# Shaping a minibinder against a NifU C-terminal domain

Let us begin with the surface that the binder covered: a helix near the end of the target chain, together with the loop leading into it. That helix presented a greasy stripe of leucine, alanine and isoleucine, bordered by polar and positively charged side chains. It belonged to the NIF system FeS cluster assembly NifU C-terminal domain-containing protein from Eubacteriales.

The target: MLDRIEEVLEDKVRPNLALHGGNIRSLDCKDGVYRFQLTGQCAGCPSAMLTTENLIRSALLESIPELKDVVLVGGVSQELLDQAKAILRGERPCGSE

The starting minibinder, 73 residues long: SNMNDIARDFVRTLRGIVNGALSKEEGRKGLQRVVRAVDATDNKELKDLKQELLIQMPRLKKKYGAEIFEGLN

The predicted pose of the binder on its target:
Amino acid sequence: MLDRIEEVLEDKVRPNLALHGGNIRSLDCKDGVYRFQLTGQCAGCPSAMLTTENLIRSALLESIPELKDVVLVGGVSQELLDQAKAILRGERPCGSE
Amino acid sequence: SNMNDIARDFVRTLRGIVNGALSKEEGRKGLQRVVRAVDATDNKELKDLKQELLIQMPRLKKKYGAEIFEGLN
């Protein structure tokens, strides 16, 4: 599955990303769910990430009908955000009911 | 992802400061590094974390030492 995904990326995705200074790194494909990261200039910009994710989703789902979903790994974990906010606000772990 | 790595560093640094596991210099350098990383992004959630740090800063300085929170511009 990853080999087919990489072929589609080379044909339909990476040329467009390269025009914008970006690239894509495959992580895995398990149970029909492909997971990836963005690298380069696209990796830190939320609006570019959303547009790029949509491009990748369309290209892969059109070319590989067996795929169930495509997941961009790169959003901020809500658990990490909640932990940081709790510490900043002085909320004690043992005092959290 | 790069965003999650920044968030993880934020949590780790804060935890080390409040638990006393980091020296004042380690805490200061760690916070400066994390804030610079947040400033280099357009990520709203990370920028909100920096804003929360700034809101809580008077209390944090009083409790943990002002020197830890220097240079966060």
């Amino acid at each position: 599955m990853l080999d087919r995904i990489e072929e589609v990326l080379e044909d339909k995705v990476r040329p467009n990303l390269a025009l914008h200074g970006g690239n894509i790194r495959s992580l895995d494909c398990k149970d029909g769910v492909y997971r990836f990261q963005l690298t380069g200039q696209c990796a830190g910009c939320p609006s570019a990430m959303l547009t790029t994710e949509n491009l990748i989703r369309s290209a892969l789902l059109e070319s590989i009908p067996e795929l169930k979903d495509v997941v961009l790994v790169g959003g901020v974990s809500q658990e990490l955000l909640d932990q940081a906010k709790a510490i900043l606000r002085g909320e004690r772990p043992c005092g959290s009911e | 992802s790069n965003m999650n790595d920044i968030a993880r560093d934020f949590v780790r640094t804060l935890r080390g400061i409040v638990n006393g596991a980091l020296s004042k210099e380690e805490g200061r350098k760690g916070l400066q590094r994390v804030v610079r990383a947040v400033d280099a992004t357009d990520n709203k959630e990370l920028k909100d974390l920096k804003q929360e740090l700034l809101i809580q800063m008077p209390r944090l300085k009083k409790k943990y030492g002002a020197e830890i929170f220097e240079g966060l511009n």

Every structure and binding outcome here was predicted by computer, and none was measured.

At the start, the binder's first helix laid A7, V11, L14 and V18 along target L80, Q83, A84, I87 and L88. Its third helix placed E45, L49 and L53 against target L81, A84, K85 and L88, while E52 formed a salt bridge with target R89.

Swaps always refer to the binder. Each candidate was built on the best design so far, the baseline, and its swaps were kept only if it surpassed that design.

## L14Y+N43R+R59Q

This candidate was predicted to be damaging. Binder L14 had rested against target A84, I87 and L88, R59 had hydrogen-bonded to the backbone of target L88, and loop residue N43 had grazed target V76. No reliable arrangement of the complex emerged afterward. Tyrosine may have crowded the hydrophobic stripe, although the shorter glutamine could also have cost a hydrogen bond.

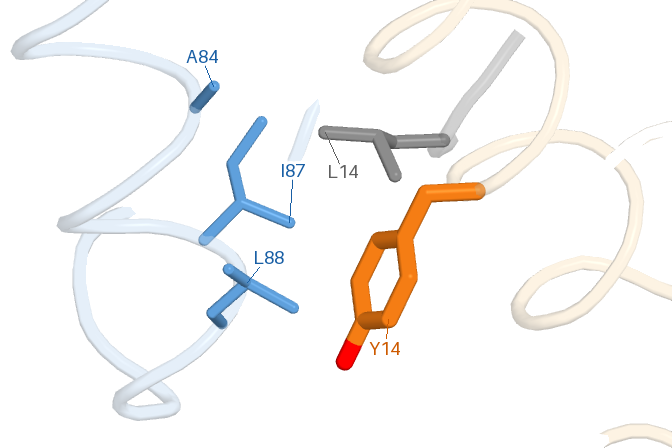
L14Y beside target A84, I87 and L88, with the old side chain gray, the new one orange and target residues blue. Dashes in these pictures mark polar contacts in a single prediction; the description keeps to bonds found in a majority of the models.

## T13V+R15K

These swaps were predicted to be tolerated, with no real gain, so the baseline stayed. Binder position 13 made no lasting target contact as either residue. K15 kept the arginine's hydrogen bond to target Q83 and leaned on target I87, while binder R8 picked up target L80. One long, positive side chain apparently stood in for another.

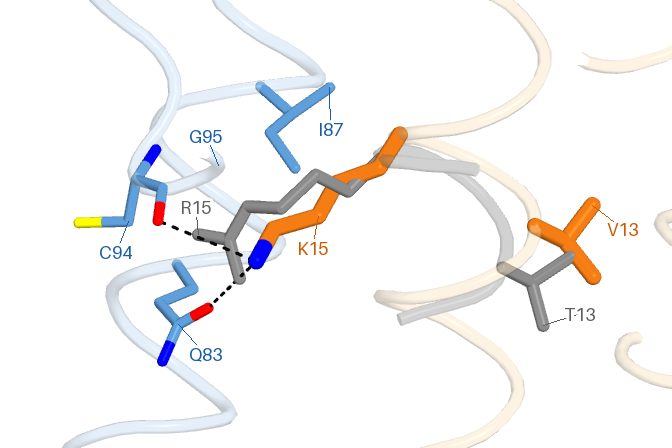
R15K and T13V, with target Q83, I87, C94 and G95.

## N43M+L49Y

By the score, this pair was inferior. Binder N43 had been peripheral, but L49, on the third helix, had nestled among target L81, A84 and K85. The candidate could not be placed with confidence. A rigid ring with a polar tip plausibly fitted that space poorly, though the methionine's part remained unknown.

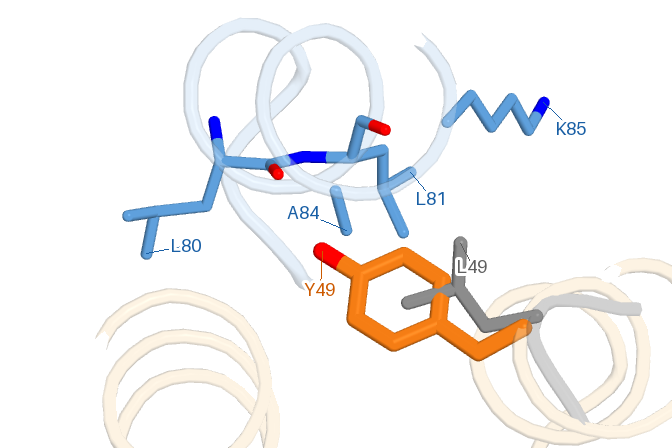
L49Y laid onto the baseline pose, beside target L80, L81, A84 and K85.

## M3L+V18I+N43V

Here the score was essentially unchanged, and the swaps were dropped. Binder L3 settled against target G75 and V76, where methionine had only brushed V76. I18 preserved the contact with target I87, and V43 merely skimmed the target loop. Elsewhere, binder R15 gained target I87 and L14 lost target A84, so the contacts seemed rearranged without net benefit.

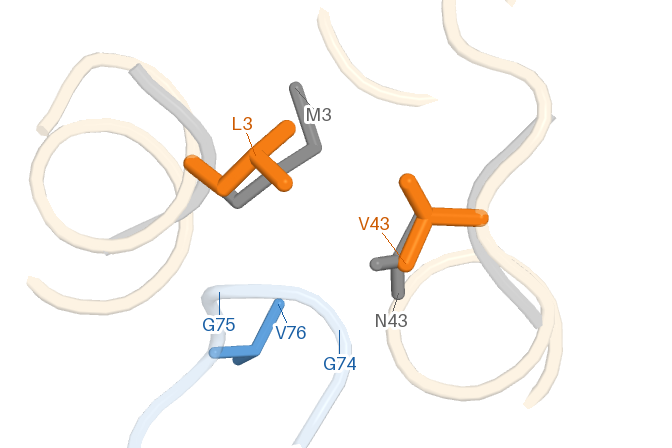
M3L and N43V near target G74, G75 and V76, with the old binder laid onto the new pose.

## R8A+R15K+E45Q

This combination was predicted to be tolerated, leaving the baseline in place. Binder A8 met target L80 more fully than arginine had. K15 touched target I87, but this time the hydrogen bond to target Q83 was gone. Q45 retained target L81 and added packing and a backbone hydrogen bond with target V76. Notice that new contacts did not guarantee a better design.

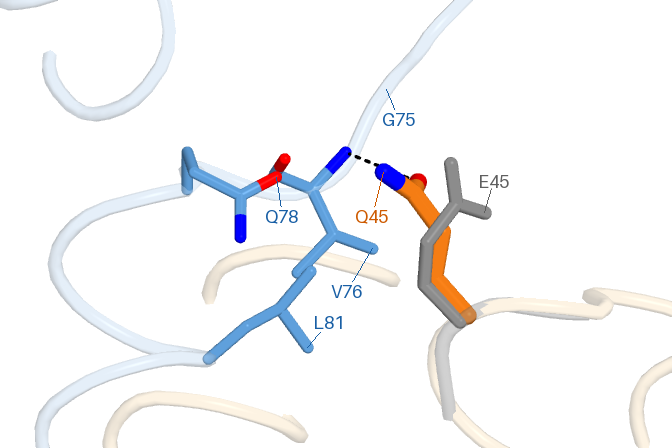
E45Q near target V76, Q78 and L81, with the old binder laid onto the new pose.

## S1T+L14F+E45Y

The candidate came out inferior by the score. Binder S1 had made no steady contact, L14 had sat on the target's hydrophobic stripe, and E45 had lain against target L81. The new complex was too uncertain to read. An aromatic at binder position 14 had again accompanied a setback, hinting at limited room, but the tyrosine could also have contributed.

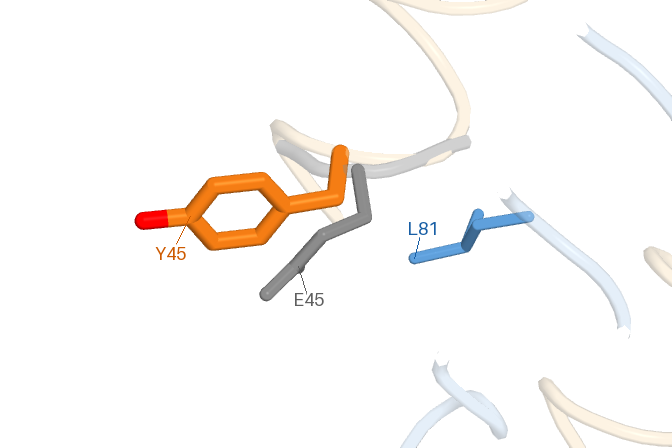
E45Y laid onto the baseline pose, beside target L81.

## V11M+V18M+L53W

Together these swaps were predicted to be damaging. Binder V11 had fitted against target L80, Q83 and A84, V18 against target I87, and L53 against target L88. All three grew while staying hydrophobic, and no trustworthy pose remained. The combined bulk may have held the helices away from the target.

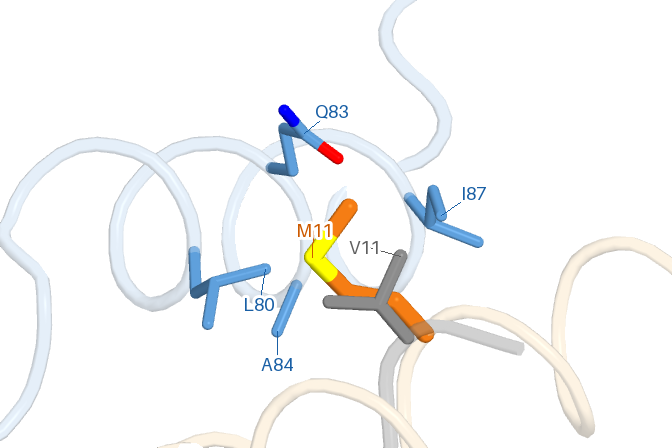
V11M laid onto the baseline pose, among target L80, Q83, A84 and I87.

## E45Q+L49V

This pair scored about level with the baseline and was not kept. Binder Q45 lay on target L81, as glutamate had. The shorter V49 kept target K85 but no longer reached L81 or A84, while binder R15 gained target I87. The charge at position 45 seemed dispensable; the contacts did not explain why the lost packing cost so little.

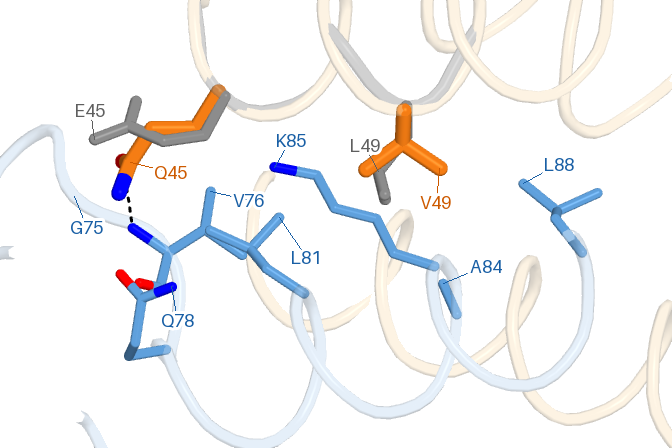
L49V and E45Q near target L81, A84 and K85, with the old binder laid onto the new pose.

## S1N+A7R

These changes were inferior by the score. Binder S1 had been free of steady contacts, whereas little A7, on the first helix, had sat against target L80. The candidate found no dependable placement. A long, charged arginine was probably hard to accommodate where a methyl group had met a leucine.

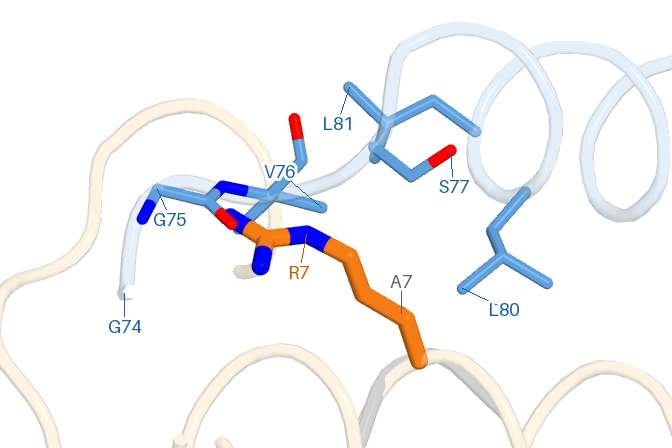
A7R laid onto the baseline pose, near target V76, S77, L80 and L81.

## R15L+V18A+L53R

The predicted effect was damaging. Binder R15 had hydrogen-bonded to target Q83, while V18 and L53 had covered target I87 and L88, respectively. No new contacts could be assigned reliably. Placing a charge against target L88 was one plausible cause, inseparable from the two changes on the binder's first helix.

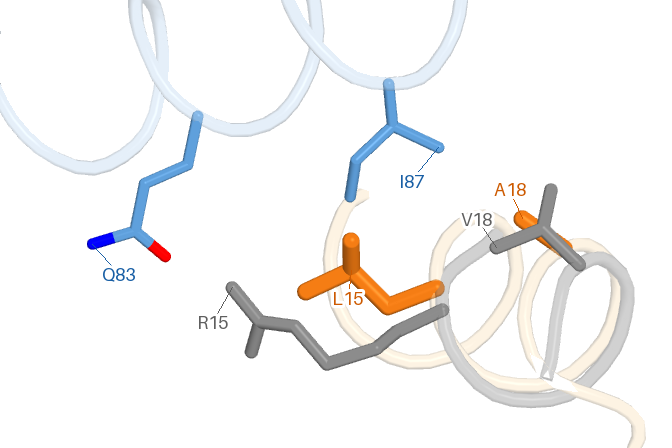
R15L and V18A laid onto the baseline pose, beside target Q83 and I87.

## E45R+L60E

This candidate was inferior to the baseline by the score. On the binder's third helix, E45 had contacted target L81 and L60 had just reached target L88. The binding geometry became uncertain. Arginine may have suited the greasy surface poorly, or glutamate may have disturbed the binder's own packing.

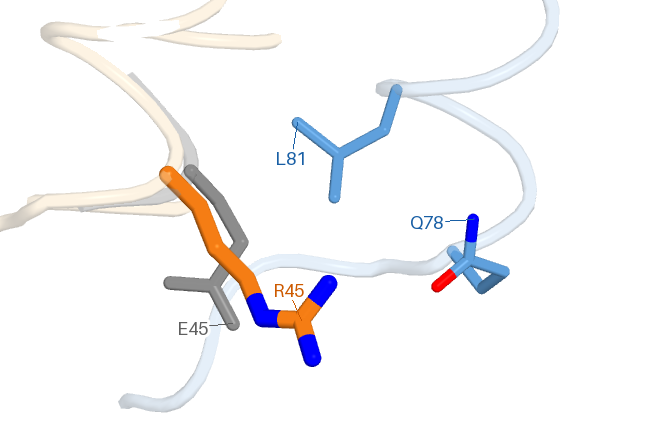
E45R laid onto the baseline pose, beside target Q78 and L81.

## K44P+E45F+L53F

These swaps were predicted to be advantageous, and all three entered the baseline. Consider binder position 45, near the start of the third helix. Glutamate had touched only target L81, whereas phenylalanine also reached target P46, M49, L50, L72, G75 and V76. Next door, binder P44 met target G44 and M49, where lysine had made no steady contact. F53 stayed on target L88.

Binder N43 gained a hydrogen bond to the backbone of target G74, R8 gained target L80, and R15 traded target Q83 for I87. Binder L14 and V18 lost target A84 and I87, respectively. The likeliest explanation was a nonpolar ring filling a hydrophobic pocket, helped by a proline well suited to a helix's first turn, but no swap was tested alone.

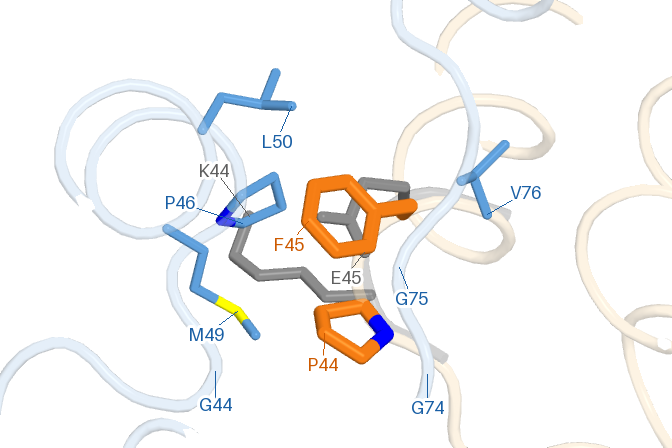
E45F and K44P near target G44, P46, M49, L50 and V76, with the old binder laid onto the new pose.

## R15H+L60R

Against the new baseline, this pair was inferior by the score. Binder H15 only grazed target I87 and P93, where arginine had rested on I87, and R60 made just glancing contact with target L88, R89 and G90. Binder L14 regained target A84, but P44 lost target G44 and R59 lost its hydrogen bond to target L88. Perhaps neighbouring arginines at 59 and 60 unsettled that bond.

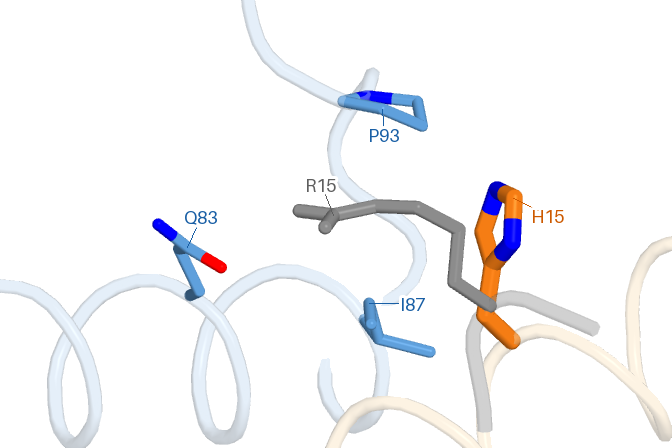
R15H beside target Q83, I87 and P93.

## V11S+R15K+L49I

This candidate was superior by the score and became the baseline. Binder S11 gave up valine's packing against target L80 and A84, kept Q83, and hydrogen-bonded to the A84 backbone. I49 reached target L81 and A84, where leucine had by then contacted only A84. K15 merely brushed target I87 and E97, and A7 lost target L80. Isoleucine's branching or serine's hydroxyl may have outweighed the losses.

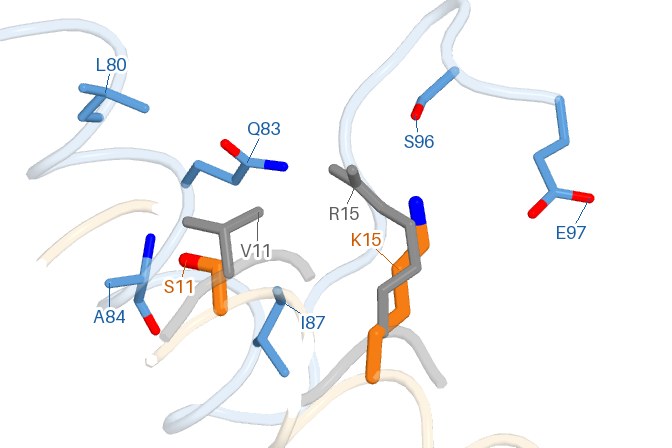
V11S and R15K, with target L80, Q83, A84, I87 and E97.

## N4S+S23T

The pair was predicted to be advantageous and was carried forward. Binder N4 had touched target L80 and hydrogen-bonded to the backbone of target S77; the shorter serine bonded to the backbone of target G75 instead. Loop position 23 still made no steady contact. Binder S11 lost its packing on target Q83 and its bond to target A84, suggesting that bond was dispensable. A better fit to the target loop may have helped, though an indirect effect of threonine remained possible.

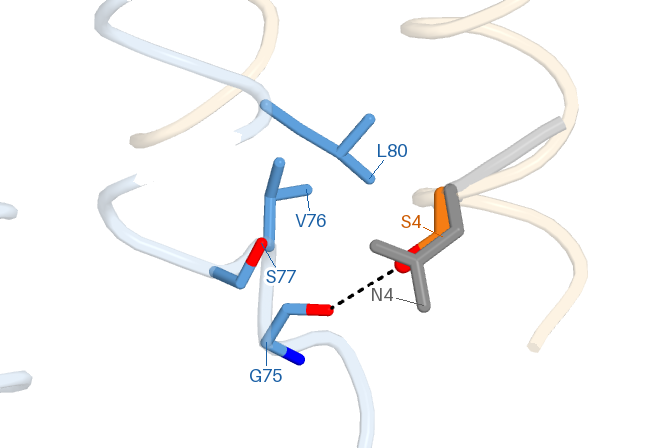
N4S beside target G75, V76, S77 and L80.

## K15Y+F45W+I49L

This set was predicted to be severely damaging. In the baseline, binder K15 had come to lie on target I87 and form a salt bridge with target E97. F45 had filled its pocket, and I49 had covered target L81 and A84. No credible pose survived. Since leucine had served at 49 before, an oversized tryptophan or the missing lysine charge seemed likelier causes.

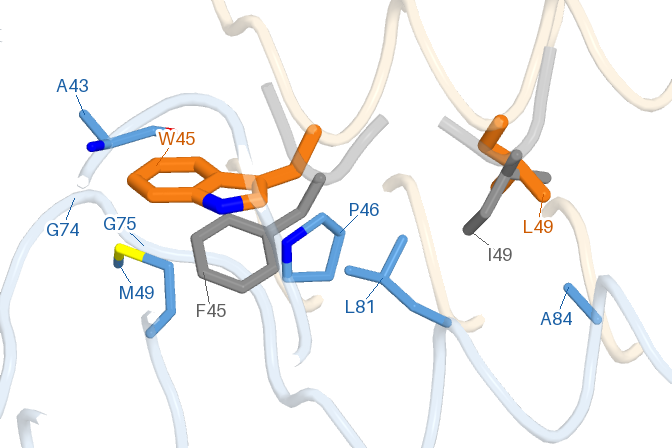
F45W and I49L, with target P46, M49, G75, L81 and A84.

## S11F+D48Y+I49M

By the score, this candidate was far inferior. Binder S11 had lightly touched target Q83, A84 and I87, while D48 had rested on target P46 and paired with target K85. The altered complex could not be modelled confidently. Tyrosine removed the salt bridge's negative partner, phenylalanine may have crowded the target helix, and flexible methionine may have fitted target L81 and A84 less snugly.

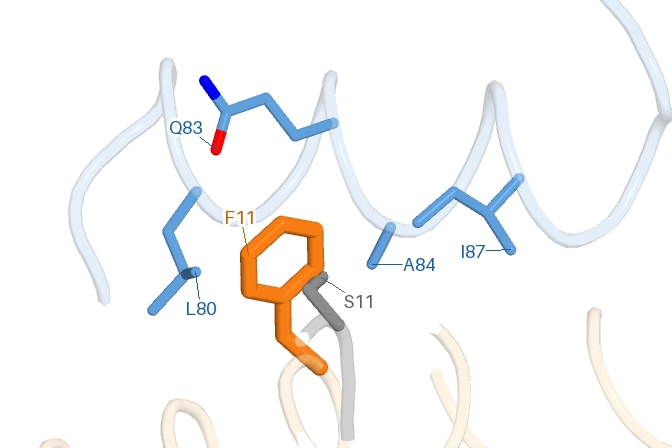
S11F beside target L80, Q83, A84 and I87.

## E52R+L60I

These swaps were predicted to be strongly damaging. Binder E52 had lain against target K85, L88 and R89, forming a salt bridge with R89, whereas L60 had scarcely reached target L88. The new placement was unreliable. Repulsion between the incoming arginine and the target's positive patch was the natural reading, although the milder isoleucine swap could not be excluded.

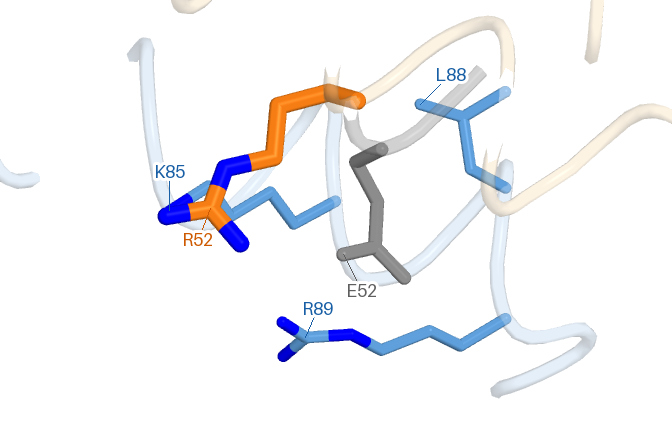
E52R laid onto the baseline pose, beside target K85, L88 and R89.

## S11A+K15I+D48A

The result was far inferior by the score, and the baseline stood. Binder S11 had made only light contact, but K15 and D48 had formed salt bridges with target E97 and K85, respectively. Their nonpolar replacements could form neither, and no convincing complex emerged. Losing those charges probably mattered more than losing the serine hydroxyl.

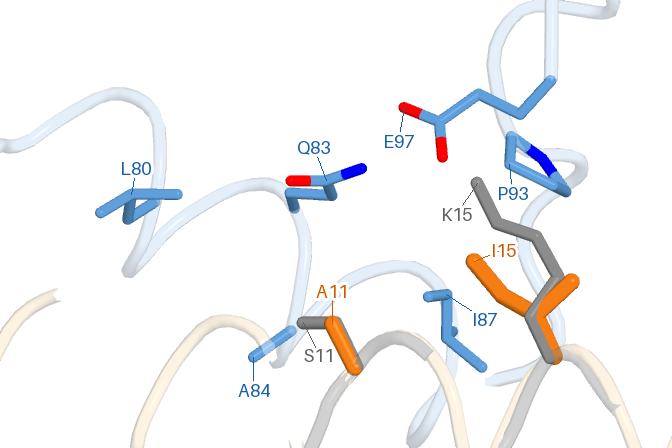
K15I and S11A laid onto the baseline pose, near target Q83, A84, I87 and E97.

## The resulting design and what this target wanted

The best design carried N4S+V11S+R15K+S23T+K44P+E45F+L49I+L53F. It was far superior to the start by the score, and its interface was predicted with confidence.

Its sequence: SNMSDIARDFSRTLKGIVNGALTKEEGRKGLQRVVRAVDATDNPFLKDIKQEFLIQMPRLKKKYGAEIFEGLN

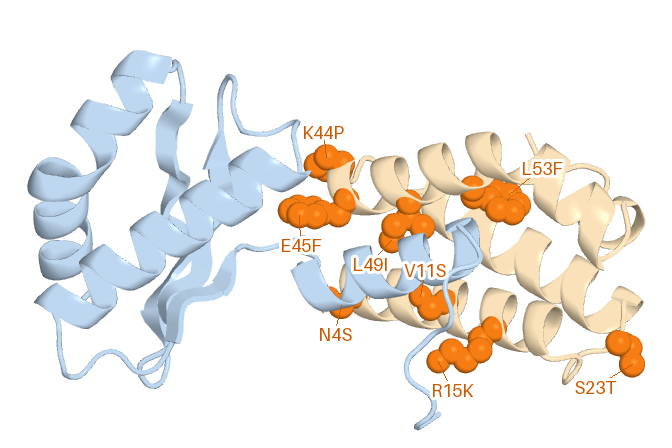
The whole final complex, with the target pale blue, the binder pale orange and side chains that differ from the start as orange spheres.

So what did the predictions favor? First came a phenylalanine at binder position 45, seated among target P46, M49, L50, L72, G75, V76 and L81, with a proline just before it. Along the target helix, they favored hydrophobic cover: binder I49 on target L81 and A84, L14 on target I87 and L88, and F53 on target L88.

Around that core, they favored complementary charges, with binder D48, E52 and K15 facing target K85, R89 and E97, respectively. Polar binder residues S4, N43 and R59 supplied hydrogen bonds to the target backbone at G75, G74 and L88.

Because swaps always came in groups, the cautions remained inferences. The predictions argued against aromatics at binder position 14, large side chains at 7 and 11, tyrosine or methionine at 49, and tryptophan or arginine at 45 or 53. Above all, they favored keeping the pocket's phenylalanine and the charges at 15, 48 and 52, since every large setback disturbed at least one of them.